Student: The target is a DinB-like domain-containing protein from Deinococci, possibly just one domain of it: MDTRFLARFGRTPADALARLEAELDAFEAQARRLEAQGRWTQAPASGGWSPAQIAEHVLKVNVGCSKAVHLLRSGRDLPPLPRVPGSYQDGRRQSPPAMLPGDGQPWASLEAAWQQARTRLHAAVQAEGPWPDDRCIFHPFLEDLNALQWLQMAAYHTAHHRGQLPAD

The starting design is a 66-residue minibinder: DDDDDDDEKKKAIVKKVVQFMKDKGYPSKYIYIAENFLKFVLDDDDVDDDDYEDDAPFVLFFFYYR

This is the structural model for those sequences.
């Protein structure tokens, strides 16, 4: 039930990766425009994260997604993990402390880590081997996700936060 | 030699995460489980030394406790 929407981000690993990379391309293009306009590190007047902070958060989550996809496809027996639900405040999902952004760094300072994470996720998807649907890692808000669902979640999450970037 | 350097980096990351969790007041059983999971993640021949910096946030994501 809770994960059915993820299929909109690609029904196969190839489709989900293609959607993620399209969203990353669009995010990066907007990042470069905002940086050229001097808007990249400006927090919105309404409050909330600056574009640079949004990018730091997306990077951290995509690094995590790449590691989850890798582990779930590796065939290794996962050790026991706790099933700790995430927190809500005012109906909003609260980012775990580990996924909170820093102060927002210039795109030039972030870009190398961003491209490395993108390359690692691409490699985790392109690796030969199965996509088991019965091996899962618990997500604090979406519950058990298999490898394809972690990839779809990366695409969904990237698209969601791309939509938060200021428009031209 | 190179393996020994990697082992010291892995041990340092594990100690850092365990101490962070103790300082934040996590229950001992979560600290134990997180320590074991982080060691499991770090014991992966397919990862570079640079990945060690990212493994701590990845593991801590699953042990949210507030």
């Amino acid at each position: 039930m809770d994960t059915r929407f993820l299929a909109r981000f690609g029904r196969t690993p190839a489709d989900a990766l293609a959607r993620l990379e399209a969203e990353l391309d669009a995010f990066e293009a907007q990042a470069r425009r905002l940086e050229a306009q001097g808007r990249w590190t400006q927090a919105p007047a309404s409050g909330g994260w600056s574009p640079a902070q949004i990018a730091e958060h997306v990077l951290k989550v995509n690094v995590g997604c790449s590691k989850a996809v890798h582990l779930l496809r590796s065939g290794r027996d996962l050790p026991p993990l706790p099933r700790v639900p995430g927190s809500y405040q005012d109906g909003r999902r609260q980012s775990p402390p580990a996924m909170l952004p820093g102060d927002g760094q210039p795109w030039a300072s972030l870009e190398a880590a961003w491209q490395q994470a993108r390359t690692r996720l691409h490699a985790a998807v392109q690796a030969e081997g199965p996509w088991p649907d019965d091996r899962c890692i618990f997500h604090p808000f979406l519950e058990d996700l298999n490898a394809l669902q972690w990839l779809q979640m990366a695409a969904y999450h990237t698209a969601h936060h791309r939509g938060q970037l200021p428009a031209d | 030699d190179d393996d020994d350097d990697d082992d010291e980096k892995k041990k340092a990351i594990v100690k850092k995460v365990v101490q962070f969790m103790k300082d934040k007041g996590y229950p001992s059983k979560y600290i134990y489980i997180a320590e074991n999971f982080l060691k499991f993640v770090l014991d992966d021949d397919d990862v570079d030394d640079d990945d060690y910096e990212d493994d701590a946030p990845f593991v801590l994501f699953f042990f949210y406790y507030r």

Where do they meet?

Tutor: Every structure and outcome here reflects a computed view of the interface, not a laboratory measurement. Binder Phe37 and Phe40, on helix 2, lie against target Leu71 and the loop after it. On helix 3, binder Phe58 rests on a target helix, while Phe61 and Phe62 reach a largely nonpolar patch including target Met99, Ile137 and Trp150. Binder aspartates pair with target Lys67, Arg76 and Arg120.

Student: Does the first step, F40W/F58Y/F63I, improve binding?

Tutor: No, it is a large predicted regression. Binder Phe40 normally covers target Leu71 and Arg76 through Pro79, Phe58 sits against target Gly64 and Ala68, and Phe63 touches target Pro82. The variant cannot be placed reliably. Larger rings might crowd the site, but no substitution is isolated.

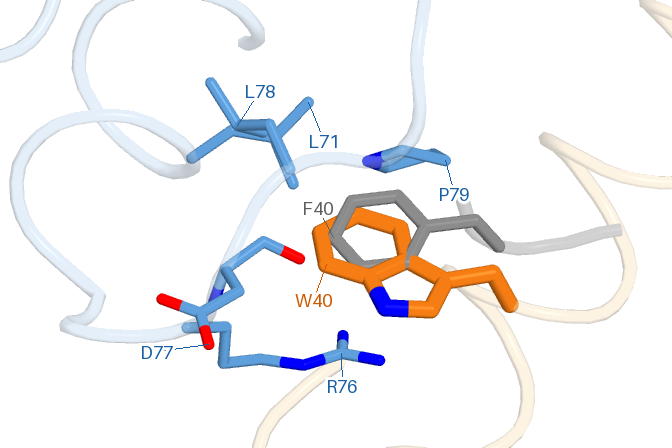
F40W, with the old side chain gray, the new one orange, and target Leu71 and Arg76 through Pro79 blue. Only one of the repeated predictions is pictured each time, with dashes for its possible hydrogen bonds; the text counts only contacts that most of the models share.

Student: Is D2T/D45E/P57D better, worse or equivalent?

Tutor: A better binder, as predicted, and it becomes the parent sequence. Binder Pro57 only grazes target Ala98 and Met99, whereas Asp57 forms a salt bridge with target Lys60. That pairing plausibly explains the gain, since binder positions 2 and 45 make no lasting contact before or after. Binder Val47 also gains target His70, while binder Asp51 loses its bridge to Arg120.

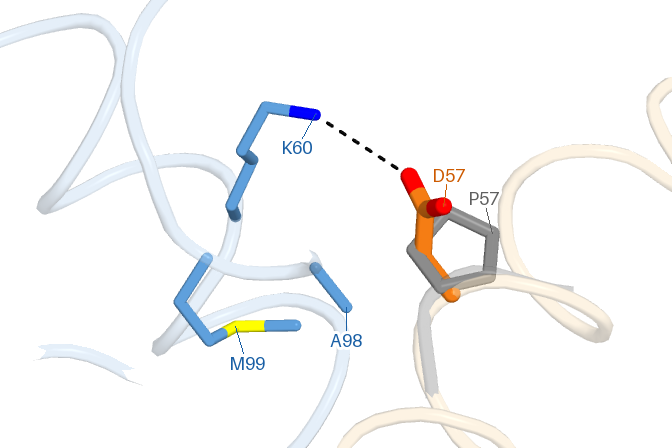
P57D beside target Lys60, Ala98 and Met99.

Student: I33F/L60F/F63L would impair recognition. True?

Tutor: True, severely, in the prediction. Binder Ile33 skims target Pro80 through Pro82, Leu60 skims target Ala98, and Phe63 leans on target Pro82. The new rings may lack room, but with no dependable pose that is a guess.

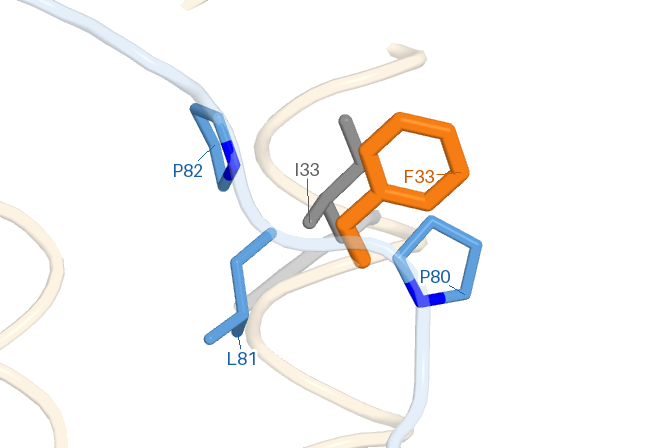
I33F beside target Pro80, Leu81 and Pro82.

Student: Is D44T/D57F an improvement?

Tutor: No, predicted binding falls sharply, with no clear placement. In the parent sequence, binder Asp44 hydrogen-bonds to target His70 and pairs with Arg76, while binder Asp57 pairs with target Lys60. Both replacements are uncharged, so lost salt bridges are a likely cause.

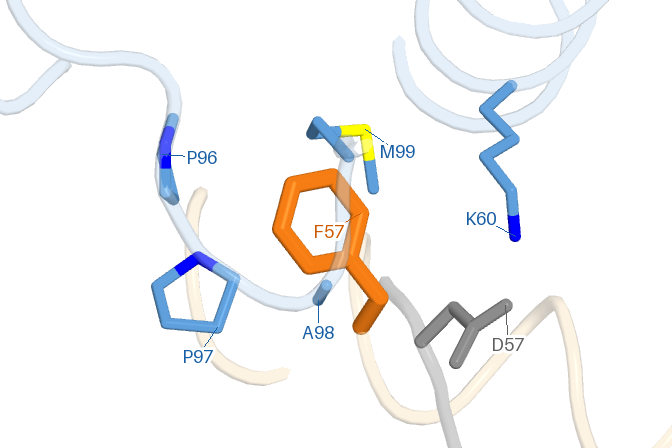
D57F overlaid on the parent pose, near target Lys60 and Pro96 through Met99.

Student: How would you evaluate F61V/F62T/F63M?

Tutor: A far worse binder, by prediction. Binder Phe61 contacts target Pro96, Met99, His139 and Pro140; Phe62 contacts target Ile137, Phe138 and Trp150, and shares Pro82 with Phe63. The variant finds no convincing fit, perhaps because removing these rings leaves too much nonpolar surface uncovered.

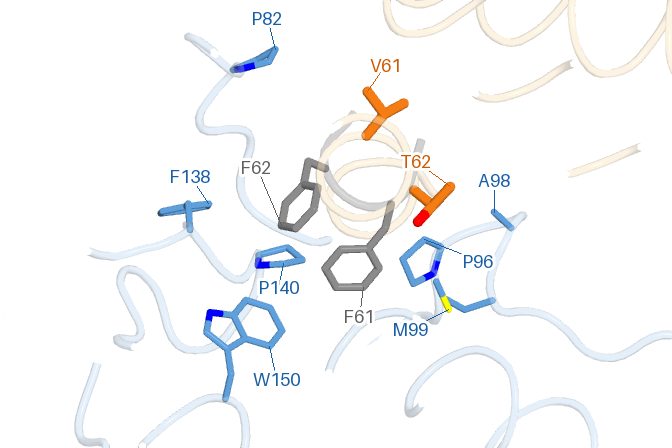
F61V/F62T among target Pro82, Pro96, Met99, Phe138, Pro140 and Trp150.

Student: Would D43L/F58K/Y65M impair recognition?

Tutor: Yes, modelled recognition suffers greatly and the pose is uncertain. Binder Asp43 bonds to target Arg76 through its backbone, which leucine could also do, and binder Tyr65 has no stable contact. Suspicion therefore falls on F58K, which puts a charge where a ring lies against target Gly64, Lys67, Ala68 and Leu71.

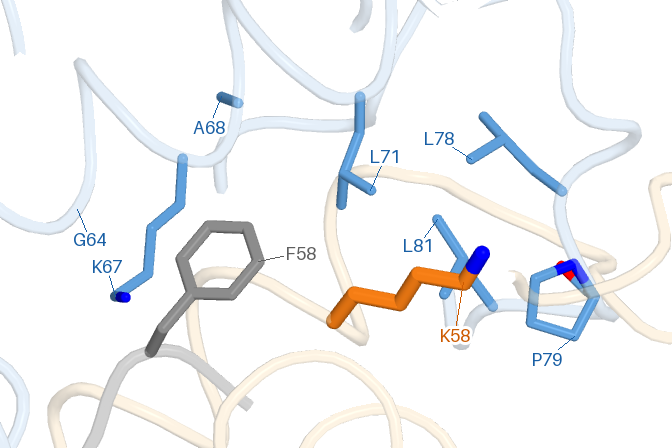
F58K overlaid on the parent pose, near target Gly64, Lys67, Ala68 and Leu71.

Student: Does D57E/F61E/Y65R improve binding?

Tutor: No, a steep regression is predicted, without a trustworthy pose. D57E keeps the charge facing target Lys60, and Y65R replaces a residue with no steady partner. F61E looks costliest, since it brings a carboxylate to the nonpolar patch around target Pro96 and Met99.

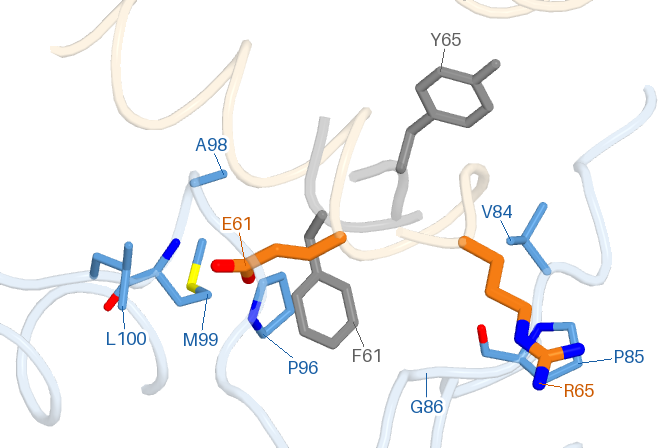
F61E/Y65R overlaid on the parent pose, near target Val84, Pro85, Pro96 and Met99.

Student: F58V/F63I: better, worse or equivalent?

Tutor: Predicted to be far worse, with no reliable placement. Short, branched valine probably cannot replace binder Phe58 across target Gly64 to Leu71, and it suits helices less well. The ring against target Pro82 goes too, so blame cannot be assigned.

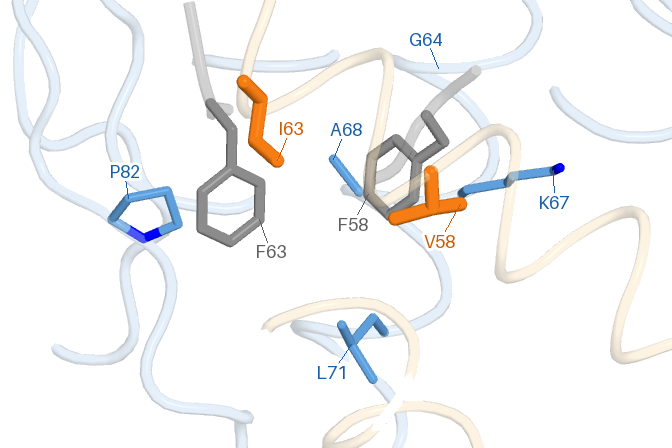
F58V/F63I with target Gly64, Lys67, Ala68, Leu71 and Pro82.

Student: D48K/D57E/F61L would impair recognition. Is that true?

Tutor: True, the computed loss is large. Binder position 48 still has no steady contact, and Glu57 keeps the bridge to target Lys60. Binder Leu61 retains target Pro96 and Met99 but loses His139 and Pro140, suggesting that size matters here as well as hydrophobicity. Binder Phe40 also loses target Leu71, and binder Asp49 loses a bridge to target Arg120.

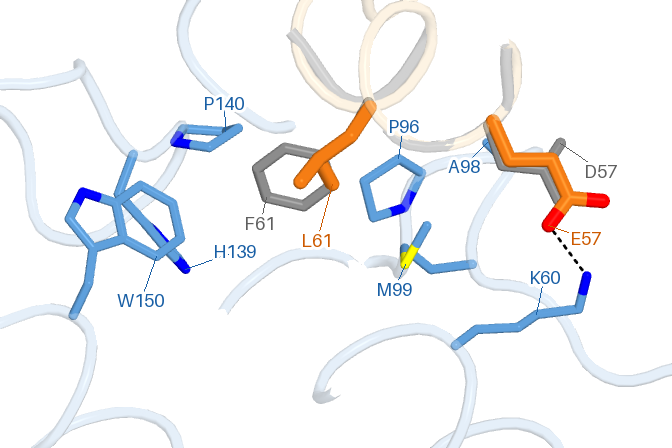
F61L/D57E with target Lys60, Pro96, Met99, His139 and Pro140.

Student: Does F40E/F61V/Y65F represent an improvement?

Tutor: No, a major predicted regression, leaving the pose unresolved. F40E puts charge where a ring covers target Leu71, Leu78 and Pro79, and F61V shortens the side chain facing target Met99 and Pro140. Either could hurt more than changing binder Tyr65, which lacks a steady contact.

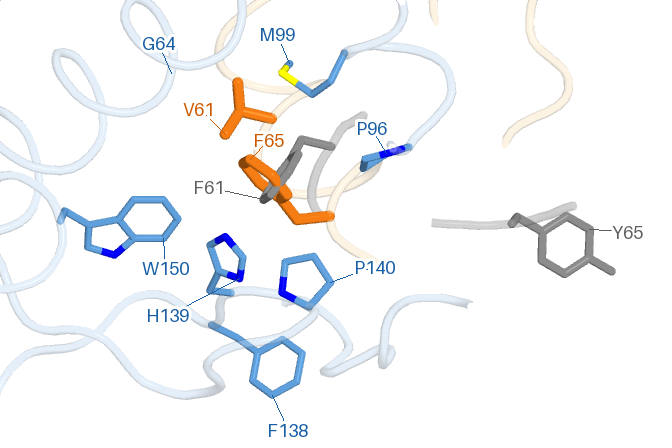
F61V/Y65F with target Pro96, Met99, His139, Pro140 and Trp150.

Student: How does F40Y/Y64M compare?

Tutor: It is expected to bind far worse, and no firm pose emerges. Binder Tyr64 lies along target Gly86, Ser87 and Gln94 through Pro97, hydrogen-bonding to the Gln94 backbone. Methionine lacks its ring and hydroxyl, while F40Y adds a polar group near target Leu71. Their effects cannot be separated.

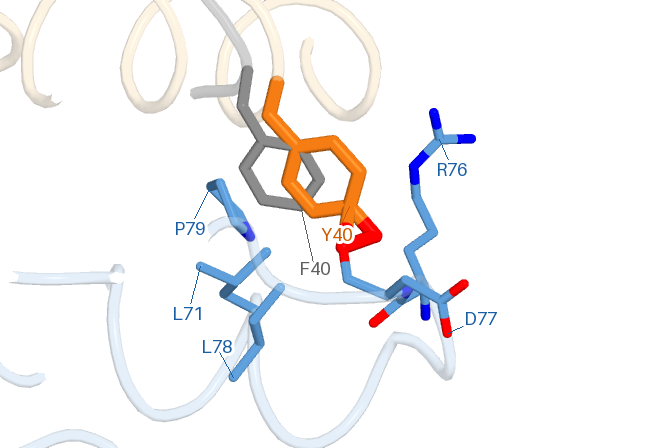
F40Y beside target Leu71 and Arg76 through Pro79.

Student: Is it true that F37Y/F40G would impair recognition?

Tutor: True, predicted recognition drops heavily, with no settled placement. Binder Phe37 rests on target Leu81, where a hydroxyl may offer little. Glycine removes the whole Phe40 side chain from the target loop and could loosen binder helix 2.

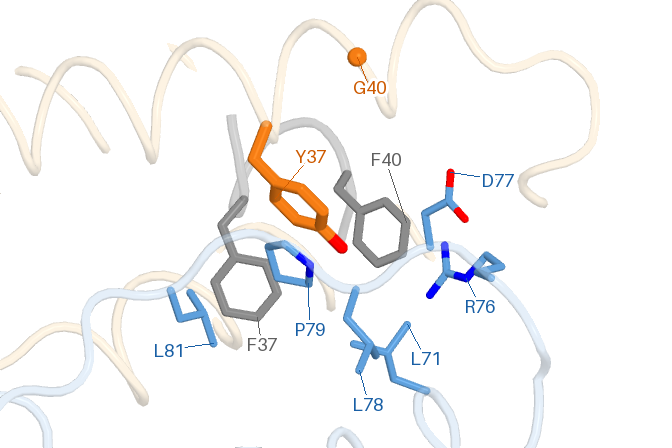
F37Y/F40G with target Leu71, Arg76 through Pro79, and Leu81.

Student: Does I33L/F40W/F62M improve binding?

Tutor: No, it is a predicted regression. Binder Leu33 settles onto target Pro80 and Pro82, and binder Trp40 keeps the old contacts while adding a hydrogen bond to the target Asp77 backbone. However, binder Met62 holds only target Ile137 and Trp150, losing Pro82 and Phe138. Binder Asp43 loses its bond to target Arg76, and binder Val47 and Tyr64 lose packing against target His70 and Gln94, respectively. The losses apparently outweigh the gains.

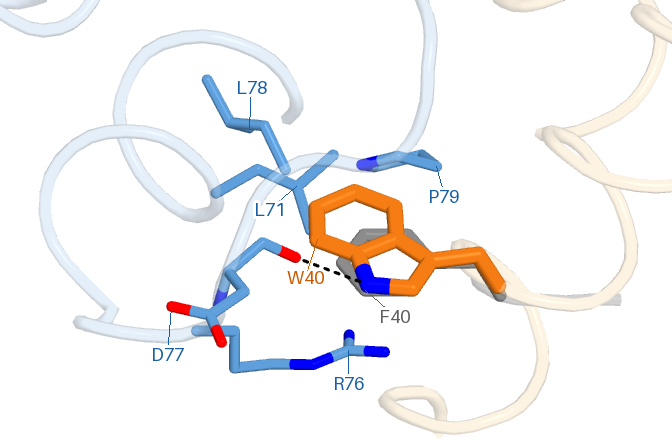
F40W beside target Leu71 and Arg76 through Pro79.

Student: Is F61W/R66Q better, worse or equivalent?

Tutor: A better binder in the prediction, and the new parent sequence. Binder Trp61 keeps target Pro96, Met99 and Pro140, gives up His139, and reaches target Val61, Gly64, Trp150 and Met153. Binder Ile33 also gains packing on target Leu81. The larger ring probably fills the patch more completely, although R66Q comes with it, going from no steady contact to brushing target Ser87.

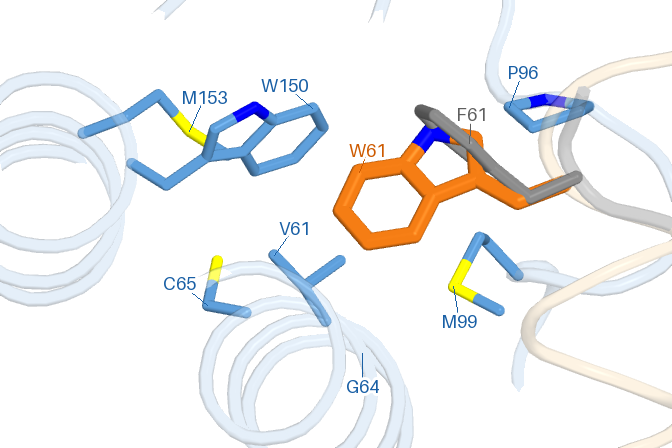
F61W among target Val61, Gly64, Pro96, Met99, Trp150 and Met153.

Student: V47A/F63V would impair recognition. True?

Tutor: Not true; predicted recognition stays about level, and the parent sequence is kept. Binder Val47 has no steady contact in this parent, nor does alanine. Binder Val63 touches target Pro82 as phenylalanine does, so that contact seems not to require a ring.

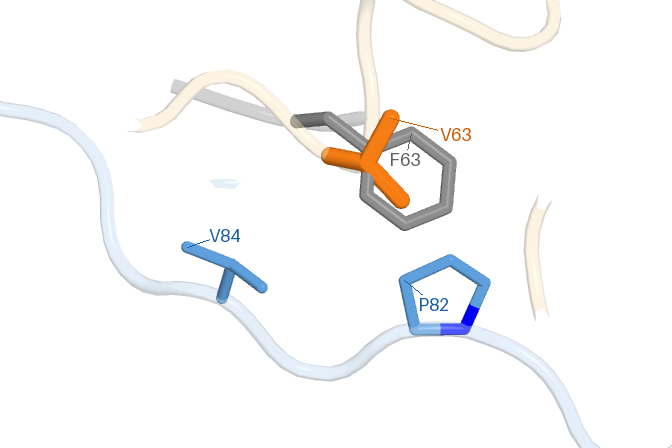
F63V beside target Pro82 and Val84.

Student: Is L60H/F62H an improvement?

Tutor: No, a large regression is predicted, with no credible pose. Binder Leu60 only grazes target Ala98, but Phe62 nestles among target Pro82, Ile137, Phe138, Pro140 and Trp150. Smaller, more polar histidine probably suits those neighbours poorly.

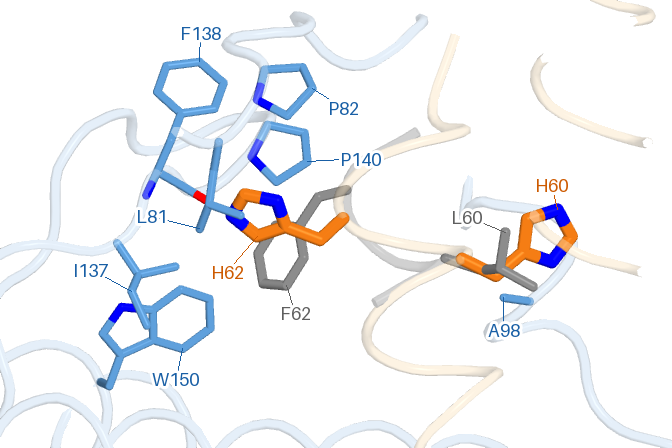
L60H/F62H with target Pro82, Ala98, Ile137, Phe138, Pro140 and Trp150.

Student: Which design is best overall?

Tutor: The one carrying D2T/D45E/P57D/F61W/R66Q, confidently modelled and predicted to bind far better than the start: DTDDDDDEKKKAIVKKVVQFMKDKGYPSKYIYIAENFLKFVLDDEDVDDDDYEDDADFVLWFFYYQ

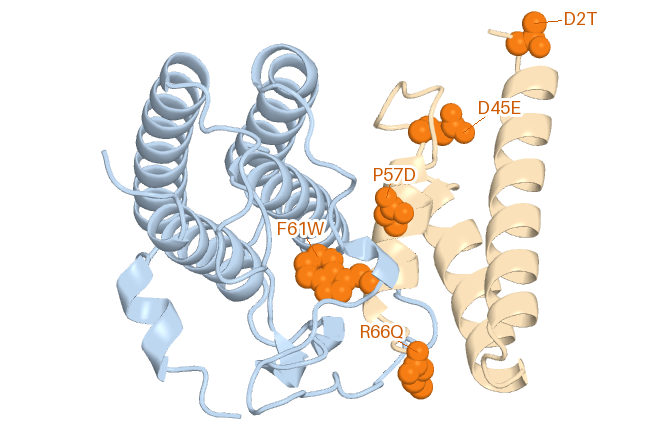
The whole final complex, with the target pale blue, the binder pale orange, and side chains that differ from the start as orange spheres.

Student: What does this target want from a binder?

Tutor: The predictions favor an aromatic core on the binder: Phe40 against the target loop from Arg76 to Pro79, Phe58 against the target helix at Gly64 and Ala68, Trp61 reaching target Met99 and Met153, and Phe62 beside target Ile137 and Trp150. Around it, they favor acidic side chains, with binder Asp55 facing target Lys67, Asp57 facing target Lys60, Asp49 and Asp54 facing target Arg120, and Asp44 hydrogen-bonding to target His70.

Binder Tyr64 seems worth keeping, while position 63 accepts valine. Since the substitutions come in groups, individual rules are inferences, but the predictions argue against removing the paired acids, shrinking the core rings, or replacing them with polar or charged side chains.